Client: Which surface of this Jeotgalibacillus flagellar protein does my antibody Fv cover?

The target is: MEHIRFNPIHTPPAAPVKKQPKQSGFADKLQQVLGEELKFSRHANERLASRNINITPDQWQRVSAKVSEADQKGVKDSLVLLDQAALIVSIQNRTVVTAIEKKDFNDQIFTGIDGTIILE

The starting design is: VH: QVQLQQPGAELVKPGASVKLSCKASGYTNPHYLMHWVKQRPGHGLEWIGEIIPLLGMVNYNEKIQKKATLTADKSSSTAFMQLSSLTSEDSAVYYCAREDMIPEDWVWGAGTTVTVSS VL: DILLTQSPAILSVSPGERVSFSCRASQSVGSYLHWYQQRTNGSPRLLIKYVSQLLSGIPSRFSGSGSGTDFTLSINSVESEDIANYYCQQVKSAVLTFGSGTKLEIK

Consultant: It covers a helical stretch around Arg42 and His43, strand residues including Asp77 and Val97, and a loop around Phe110. Binder residues carry HC or LC for heavy or light chain, unmarked residues are the target's, and numbering is sequential along each chain. All structures and binding effects here are computed, with none measured in a laboratory.

Client: What affinity change is expected for HC H31F with LC S31N/S93T?

Consultant: None to speak of, so the parent sequence stays. HC Phe31 trades histidine's hydrogen bond to Asp77 for contact with Ile88. LC Asn31 and LC Thr93 only graze the target. The binder also shifts and sheds packing elsewhere, perhaps offsetting any gain.

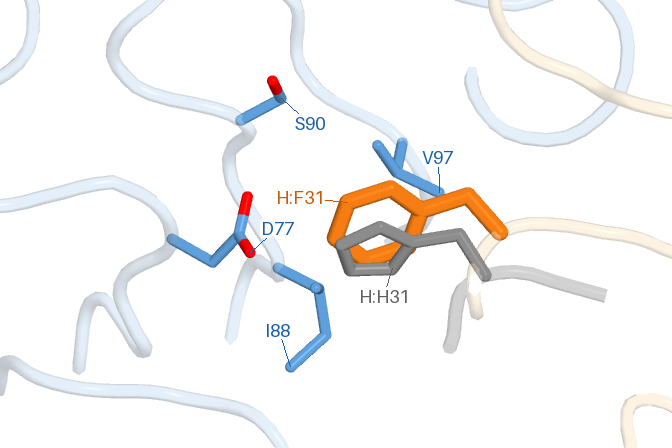
HC H31F is shown near Asp77, Ile88 and Val97, with the old side chain gray, the new one orange and target residues blue. Throughout, dashed lines are the polar contacts of just the one model drawn; the text follows the consensus of the predictions, so the two can differ.

Client: Is HC E50G/L54W with LC Q53L a predicted upgrade or downgrade?

Consultant: A downgrade. HC Gly50 loses glutamate's light contact with Arg42, His43 and Arg47. HC Trp54 reaches Ile88 and still hydrogen-bonds to Thr111, but gives up Gly112. LC Leu53 makes no lasting contact. This mutant cannot apportion the blame.

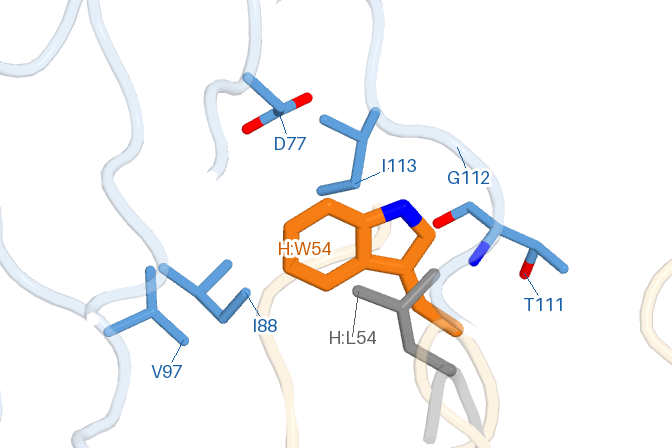
HC L54W is shown with Ile88, Thr111 and Gly112.

Client: Does the modelling suggest HC E99P/M101L with LC Y32K favours binding or disfavours it?

Consultant: Disfavours it strongly, and no reliable binding arrangement emerges. In the parent sequence, HC Glu99 forms a salt bridge with Arg42, LC Tyr32 lies against that arginine, and HC Met101 contacts Ser41, His43 and Val97. Removing an acid and adding lysine beside Arg42 plausibly makes its surroundings too positive.

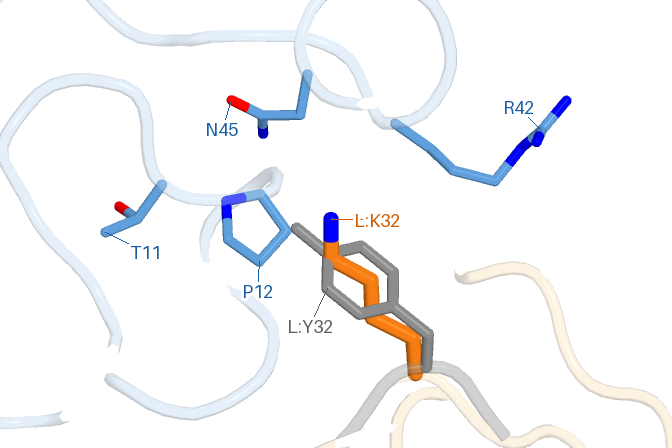
LC Y32K is overlaid on the parent pose near Arg42 and Asn45.

Client: How is affinity expected to change with HC E50S and LC Q53Y/V91I?

Consultant: It decreases. LC Ile91 preserves the packing and backbone hydrogen bond to Arg42, and LC Tyr53 finds no steady partner. HC Ser50 loses glutamate's contacts, while HC His31 slips off Val97.

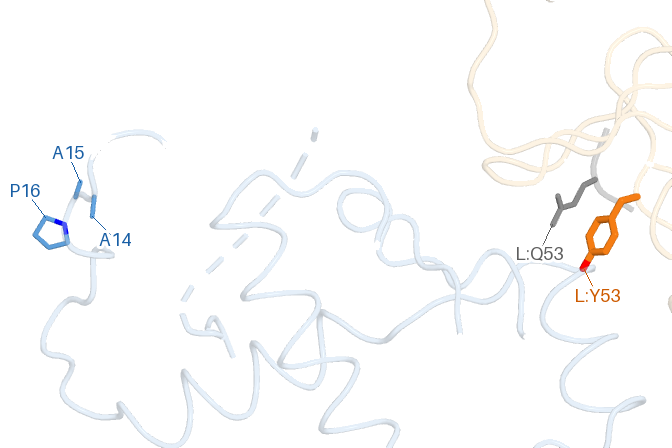
LC Q53Y is shown with Ala14, Ala15 and Pro16.

Client: Is HC E50A alone an upgrade or a downgrade?

Consultant: A predicted downgrade, which isolates this position. HC Glu50 only brushes Arg42, His43 and Arg47, yet losing it costs something. Its negative charge probably complements this basic patch, which would fit the glycine and serine mutants too.

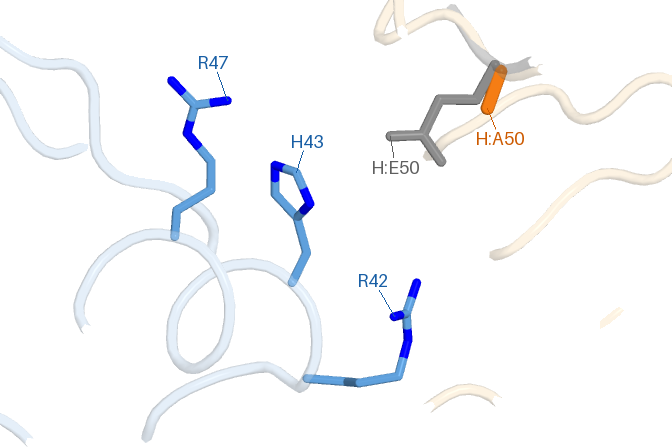
HC E50A is shown with Arg42, His43 and Arg47.

Client: Does HC H35D/E99W with LC Y32H favour binding?

Consultant: It is predicted to disfavour it heavily, leaving the binder's placement uncertain. All the replaced residues touch Arg42, HC His35 only faintly. Losing the HC Glu99 salt bridge is again a suspect, though the mutations are not separated.

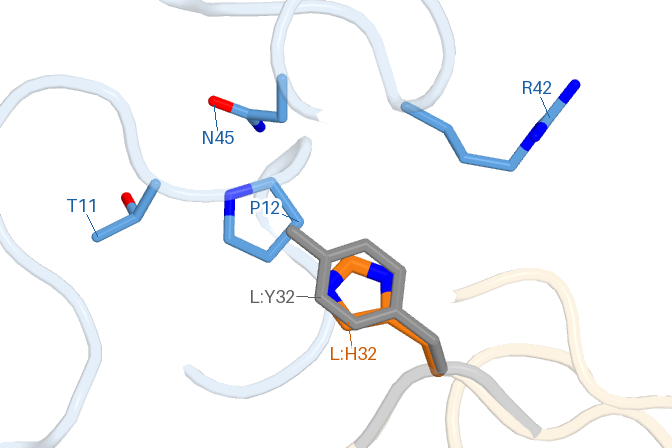
LC Y32H is overlaid on the parent pose beside Pro12, Arg42 and Asn45.

Client: What is the expected affinity change for LC Y32W?

Consultant: Hardly any, so it is not adopted here. The larger ring keeps Arg42 and adds His10 and Asn45, but touching more surface need not improve a design.

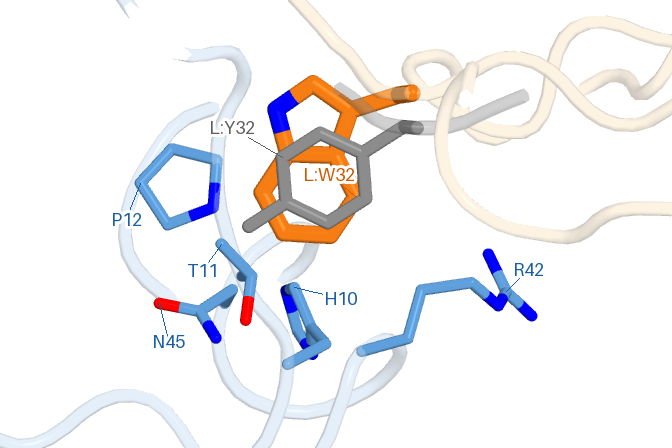
LC Y32W is shown with His10, Arg42 and Asn45.

Client: For predicted binding, is HC I52L an upgrade or a downgrade?

Consultant: An upgrade, and this mutant becomes the parent sequence. HC Leu52 rests against Thr98, whereas isoleucine meets His43. HC Met57 gains contact with Arg47, while HC His31 stops packing against Asp77. Moving the side chain's branch point probably improves the fit while keeping it hydrophobic.

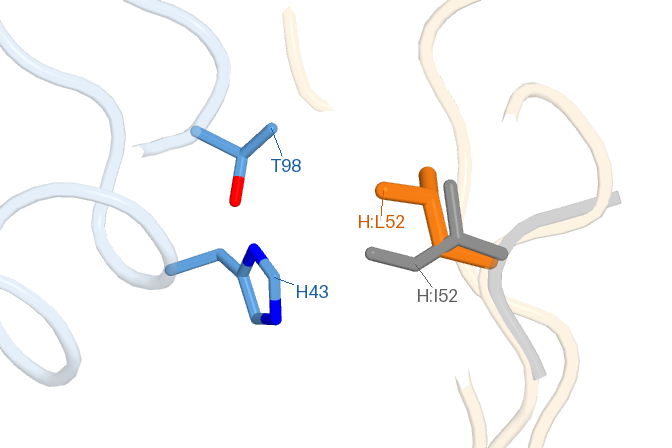
HC I52L is shown with His43 and Thr98.

Client: Does LC S93E favour binding or disfavour it?

Consultant: Neither, the prediction suggests. Like serine, glutamate merely skims Arg42 and Glu46, forming no salt bridge.

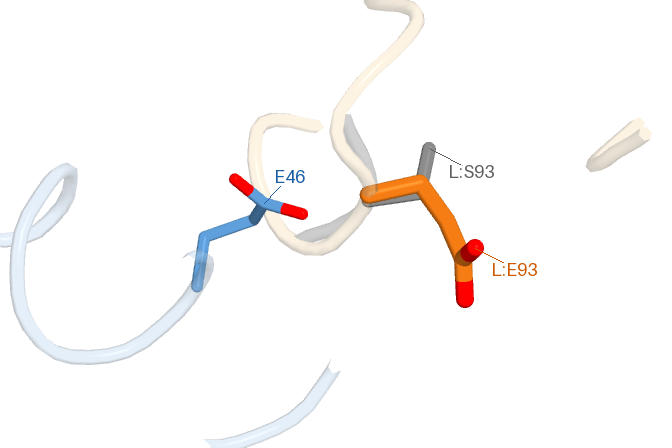
LC S93E is shown with Glu46.

Client: What should I expect for affinity with HC H31L/L52N/L55S?

Consultant: A large predicted decrease, with no trustworthy pose. In the parent sequence, HC His31 hydrogen-bonds to Asp77, HC Leu52 meets Thr98, and HC Leu55 covers Ile100 and Phe110. Making both leucines polar probably sacrifices hydrophobic packing, and HC Leu31 cannot supply that side-chain hydrogen bond.

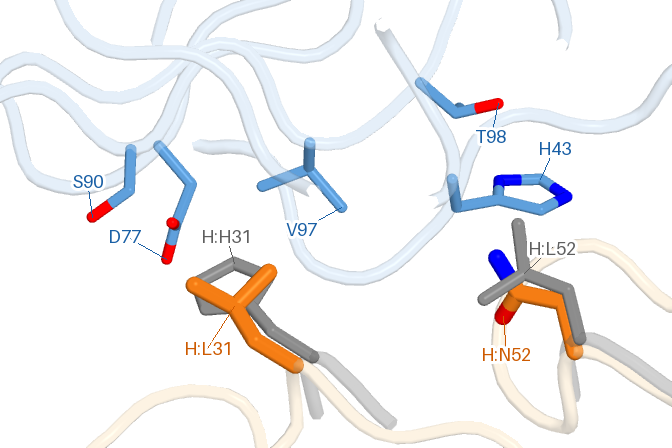
HC H31L/L52N is overlaid on the parent pose near Asp77, Val97 and Thr98.

Client: Is LC S31N an upgrade or a downgrade?

Consultant: Neither; it is modelled as a sideways move. Neither serine nor asparagine holds a steady contact here.

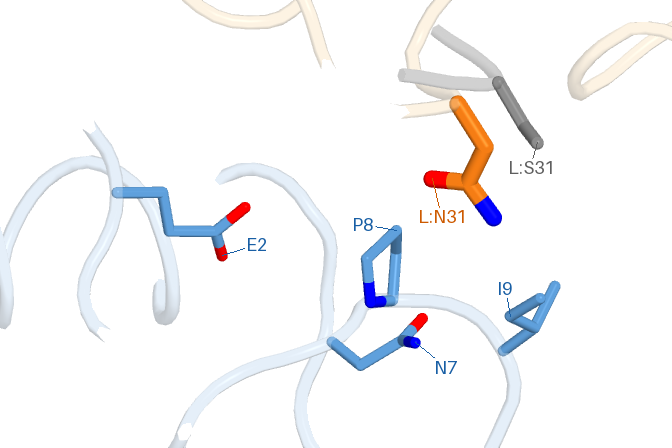
LC S31N is shown with Asn7, Pro8 and Ile9.

Client: Is HC M101Q/E104N with LC Y50T predicted to favour binding or disfavour it?

Consultant: Neither, it seems, so the parent sequence stands. HC Gln101 gives up packing against His43 and Val97 but hydrogen-bonds to Ser41 and the His43 backbone, possibly an even exchange. HC Asn104 now brushes Arg42, while LC Thr50 loses tyrosine's faint contact with it.

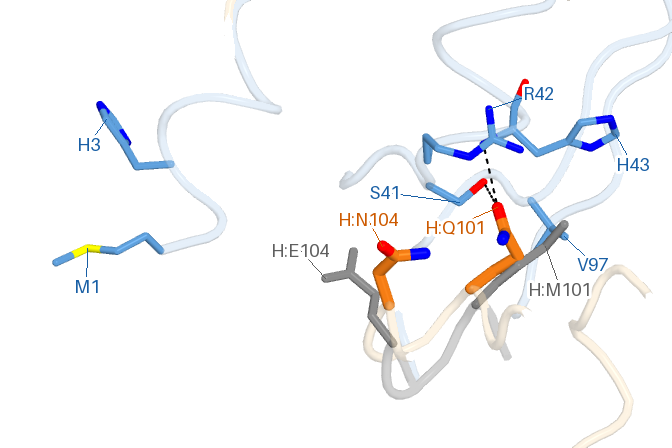
HC M101Q/E104N is shown with Ser41, Arg42, His43 and Val97.

Client: What affinity change is expected for HC L33E/L52K/L55E?

Consultant: A steep decrease. Salt bridges do form, but in a different pose: HC Glu33 with Arg42, HC Lys52 with Glu46, and HC Glu55 with Arg47. The leucine contacts with Thr98, Ile100 and Phe110 disappear, and HC Glu33 sits near the similarly charged Glu46. The new pairs probably cannot repay the lost packing and the cost of stripping water from charges.

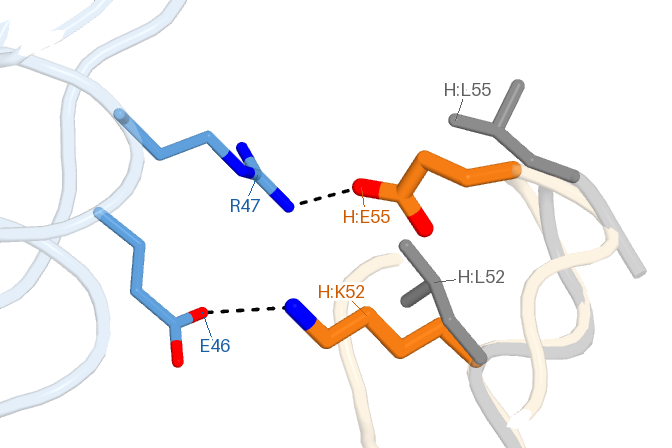
HC L52K/L55E is shown near Glu46 and Arg47, with the old binder overlaid on the new pose.

Client: Is HC P30K/H31F with LC Y32W an upgrade or a downgrade?

Consultant: A predicted upgrade, and it becomes the parent sequence. Where proline has no steady partner, HC Lys30 forms a salt bridge with Asp77 and hydrogen-bonds to the Gly112 backbone. HC Phe31 loses histidine's hydrogen bond but spreads across Asp77, Ile88, Ser90 and Val97. LC Trp32 keeps Arg42 and adds Pro12 and Asn45. Both aromatic mutations appear in earlier neutral mutants, so lysine may be decisive, perhaps by taking over as Asp77's polar partner, but no mutant isolates it.

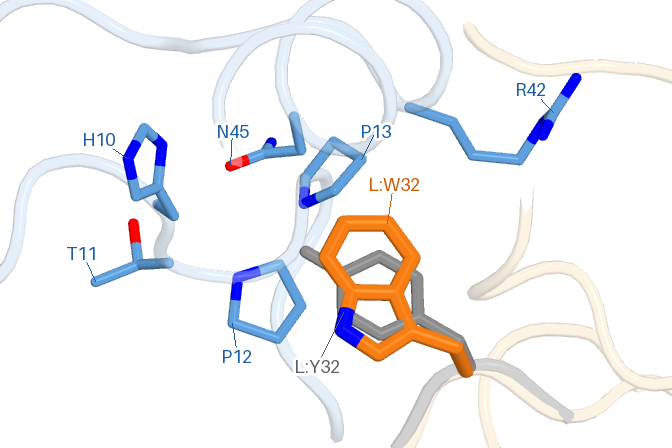
LC Y32W is shown near Pro12, Arg42 and Asn45, with the old binder overlaid on the new pose.

Client: Does LC S52W favour binding or disfavour it?

Consultant: Neither, as modelled. Despite its bulk, tryptophan engages the target no more steadily than serine does.

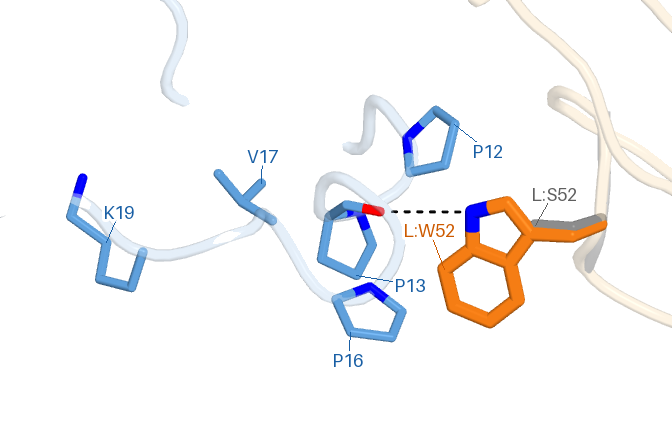
LC S52W is shown with Pro12, Pro13 and Pro16.

Client: What is the expected affinity change for LC S93D?

Consultant: None to speak of. Aspartate stays at the fringe of Arg42 and Glu46, just as serine and glutamate do.

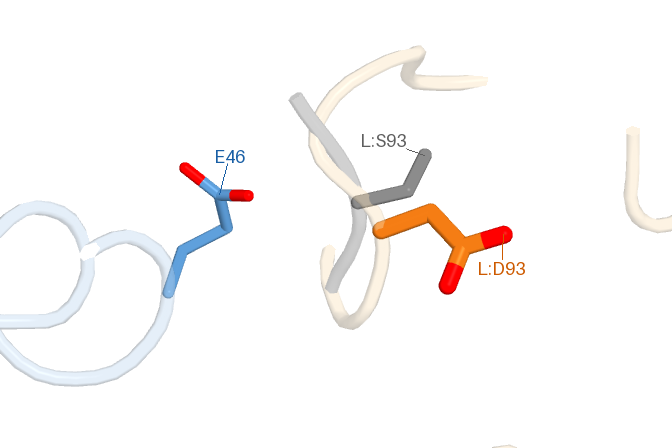
LC S93D is shown with Glu46.

Client: Is HC L52T/N59E/E104V a predicted upgrade or downgrade?

Consultant: A downgrade. HC Glu59 gains salt bridges to Arg47 and Arg51, but HC Thr52 loses Thr98 and only grazes His43. HC position 104 remains without steady contact, while HC Glu99 stops packing against Arg42 and LC Leu96 starts. The lost leucine packing may outweigh the new charge pairs.

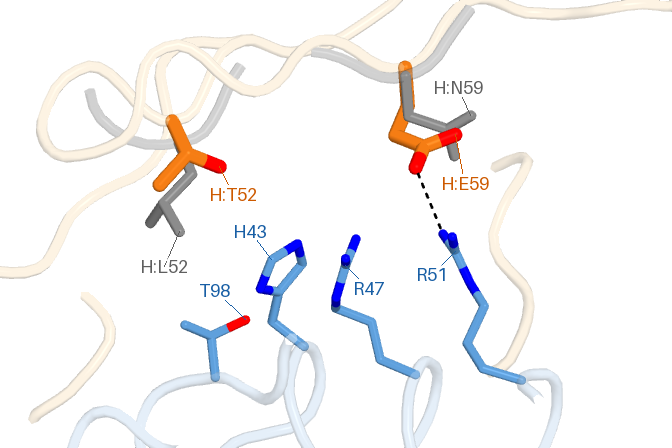
HC L52T/N59E is shown with His43, Arg47, Arg51 and Thr98.

Client: Which design is best overall?

Consultant: The one carrying HC P30K/H31F/I52L and LC Y32W. It is predicted to bind far better than the start, with a confidently modelled interface.

Its sequence is: VH: QVQLQQPGAELVKPGASVKLSCKASGYTNKFYLMHWVKQRPGHGLEWIGEILPLLGMVNYNEKIQKKATLTADKSSSTAFMQLSSLTSEDSAVYYCAREDMIPEDWVWGAGTTVTVSS VL: DILLTQSPAILSVSPGERVSFSCRASQSVGSWLHWYQQRTNGSPRLLIKYVSQLLSGIPSRFSGSGSGTDFTLSINSVESEDIANYYCQQVKSAVLTFGSGTKLEIK

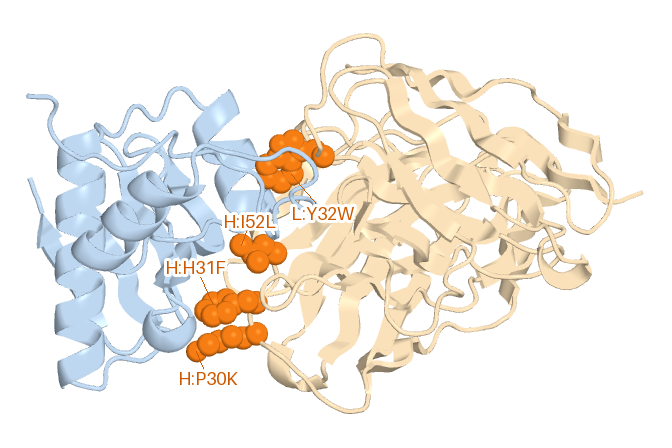
The whole final complex is shown with the target pale blue, the binder pale orange and side chains differing from the start as orange spheres.

Client: What does this target want from a binder?

Consultant: Around Arg42, the predictions favour acids at HC 50 and HC 99, both salt-bridged to it in the final model. An aromatic ring at LC 32 and a backbone hydrogen bond from LC 91 complete that setting.

Across the strands and neighbouring loop, they favour hydrophobic side chains: HC Leu52 on Thr98, HC Leu55 on Ile100 and Phe110, and HC Phe31 on Ile88 and Val97, accompanied by HC Lys30 facing Asp77. HC Leu33 and HC Met101 cover His43, although glutamine seems tolerated at HC 101. The evidence is cleanest for HC Glu50 and HC Leu52, where single mutations change the outcome.

The predictions argue against removing the acids near Arg42 or exchanging the interface leucines for polar or charged residues, even when salt bridges appear. The peripheral mutations at LC 31, LC 52 and LC 93 offer little.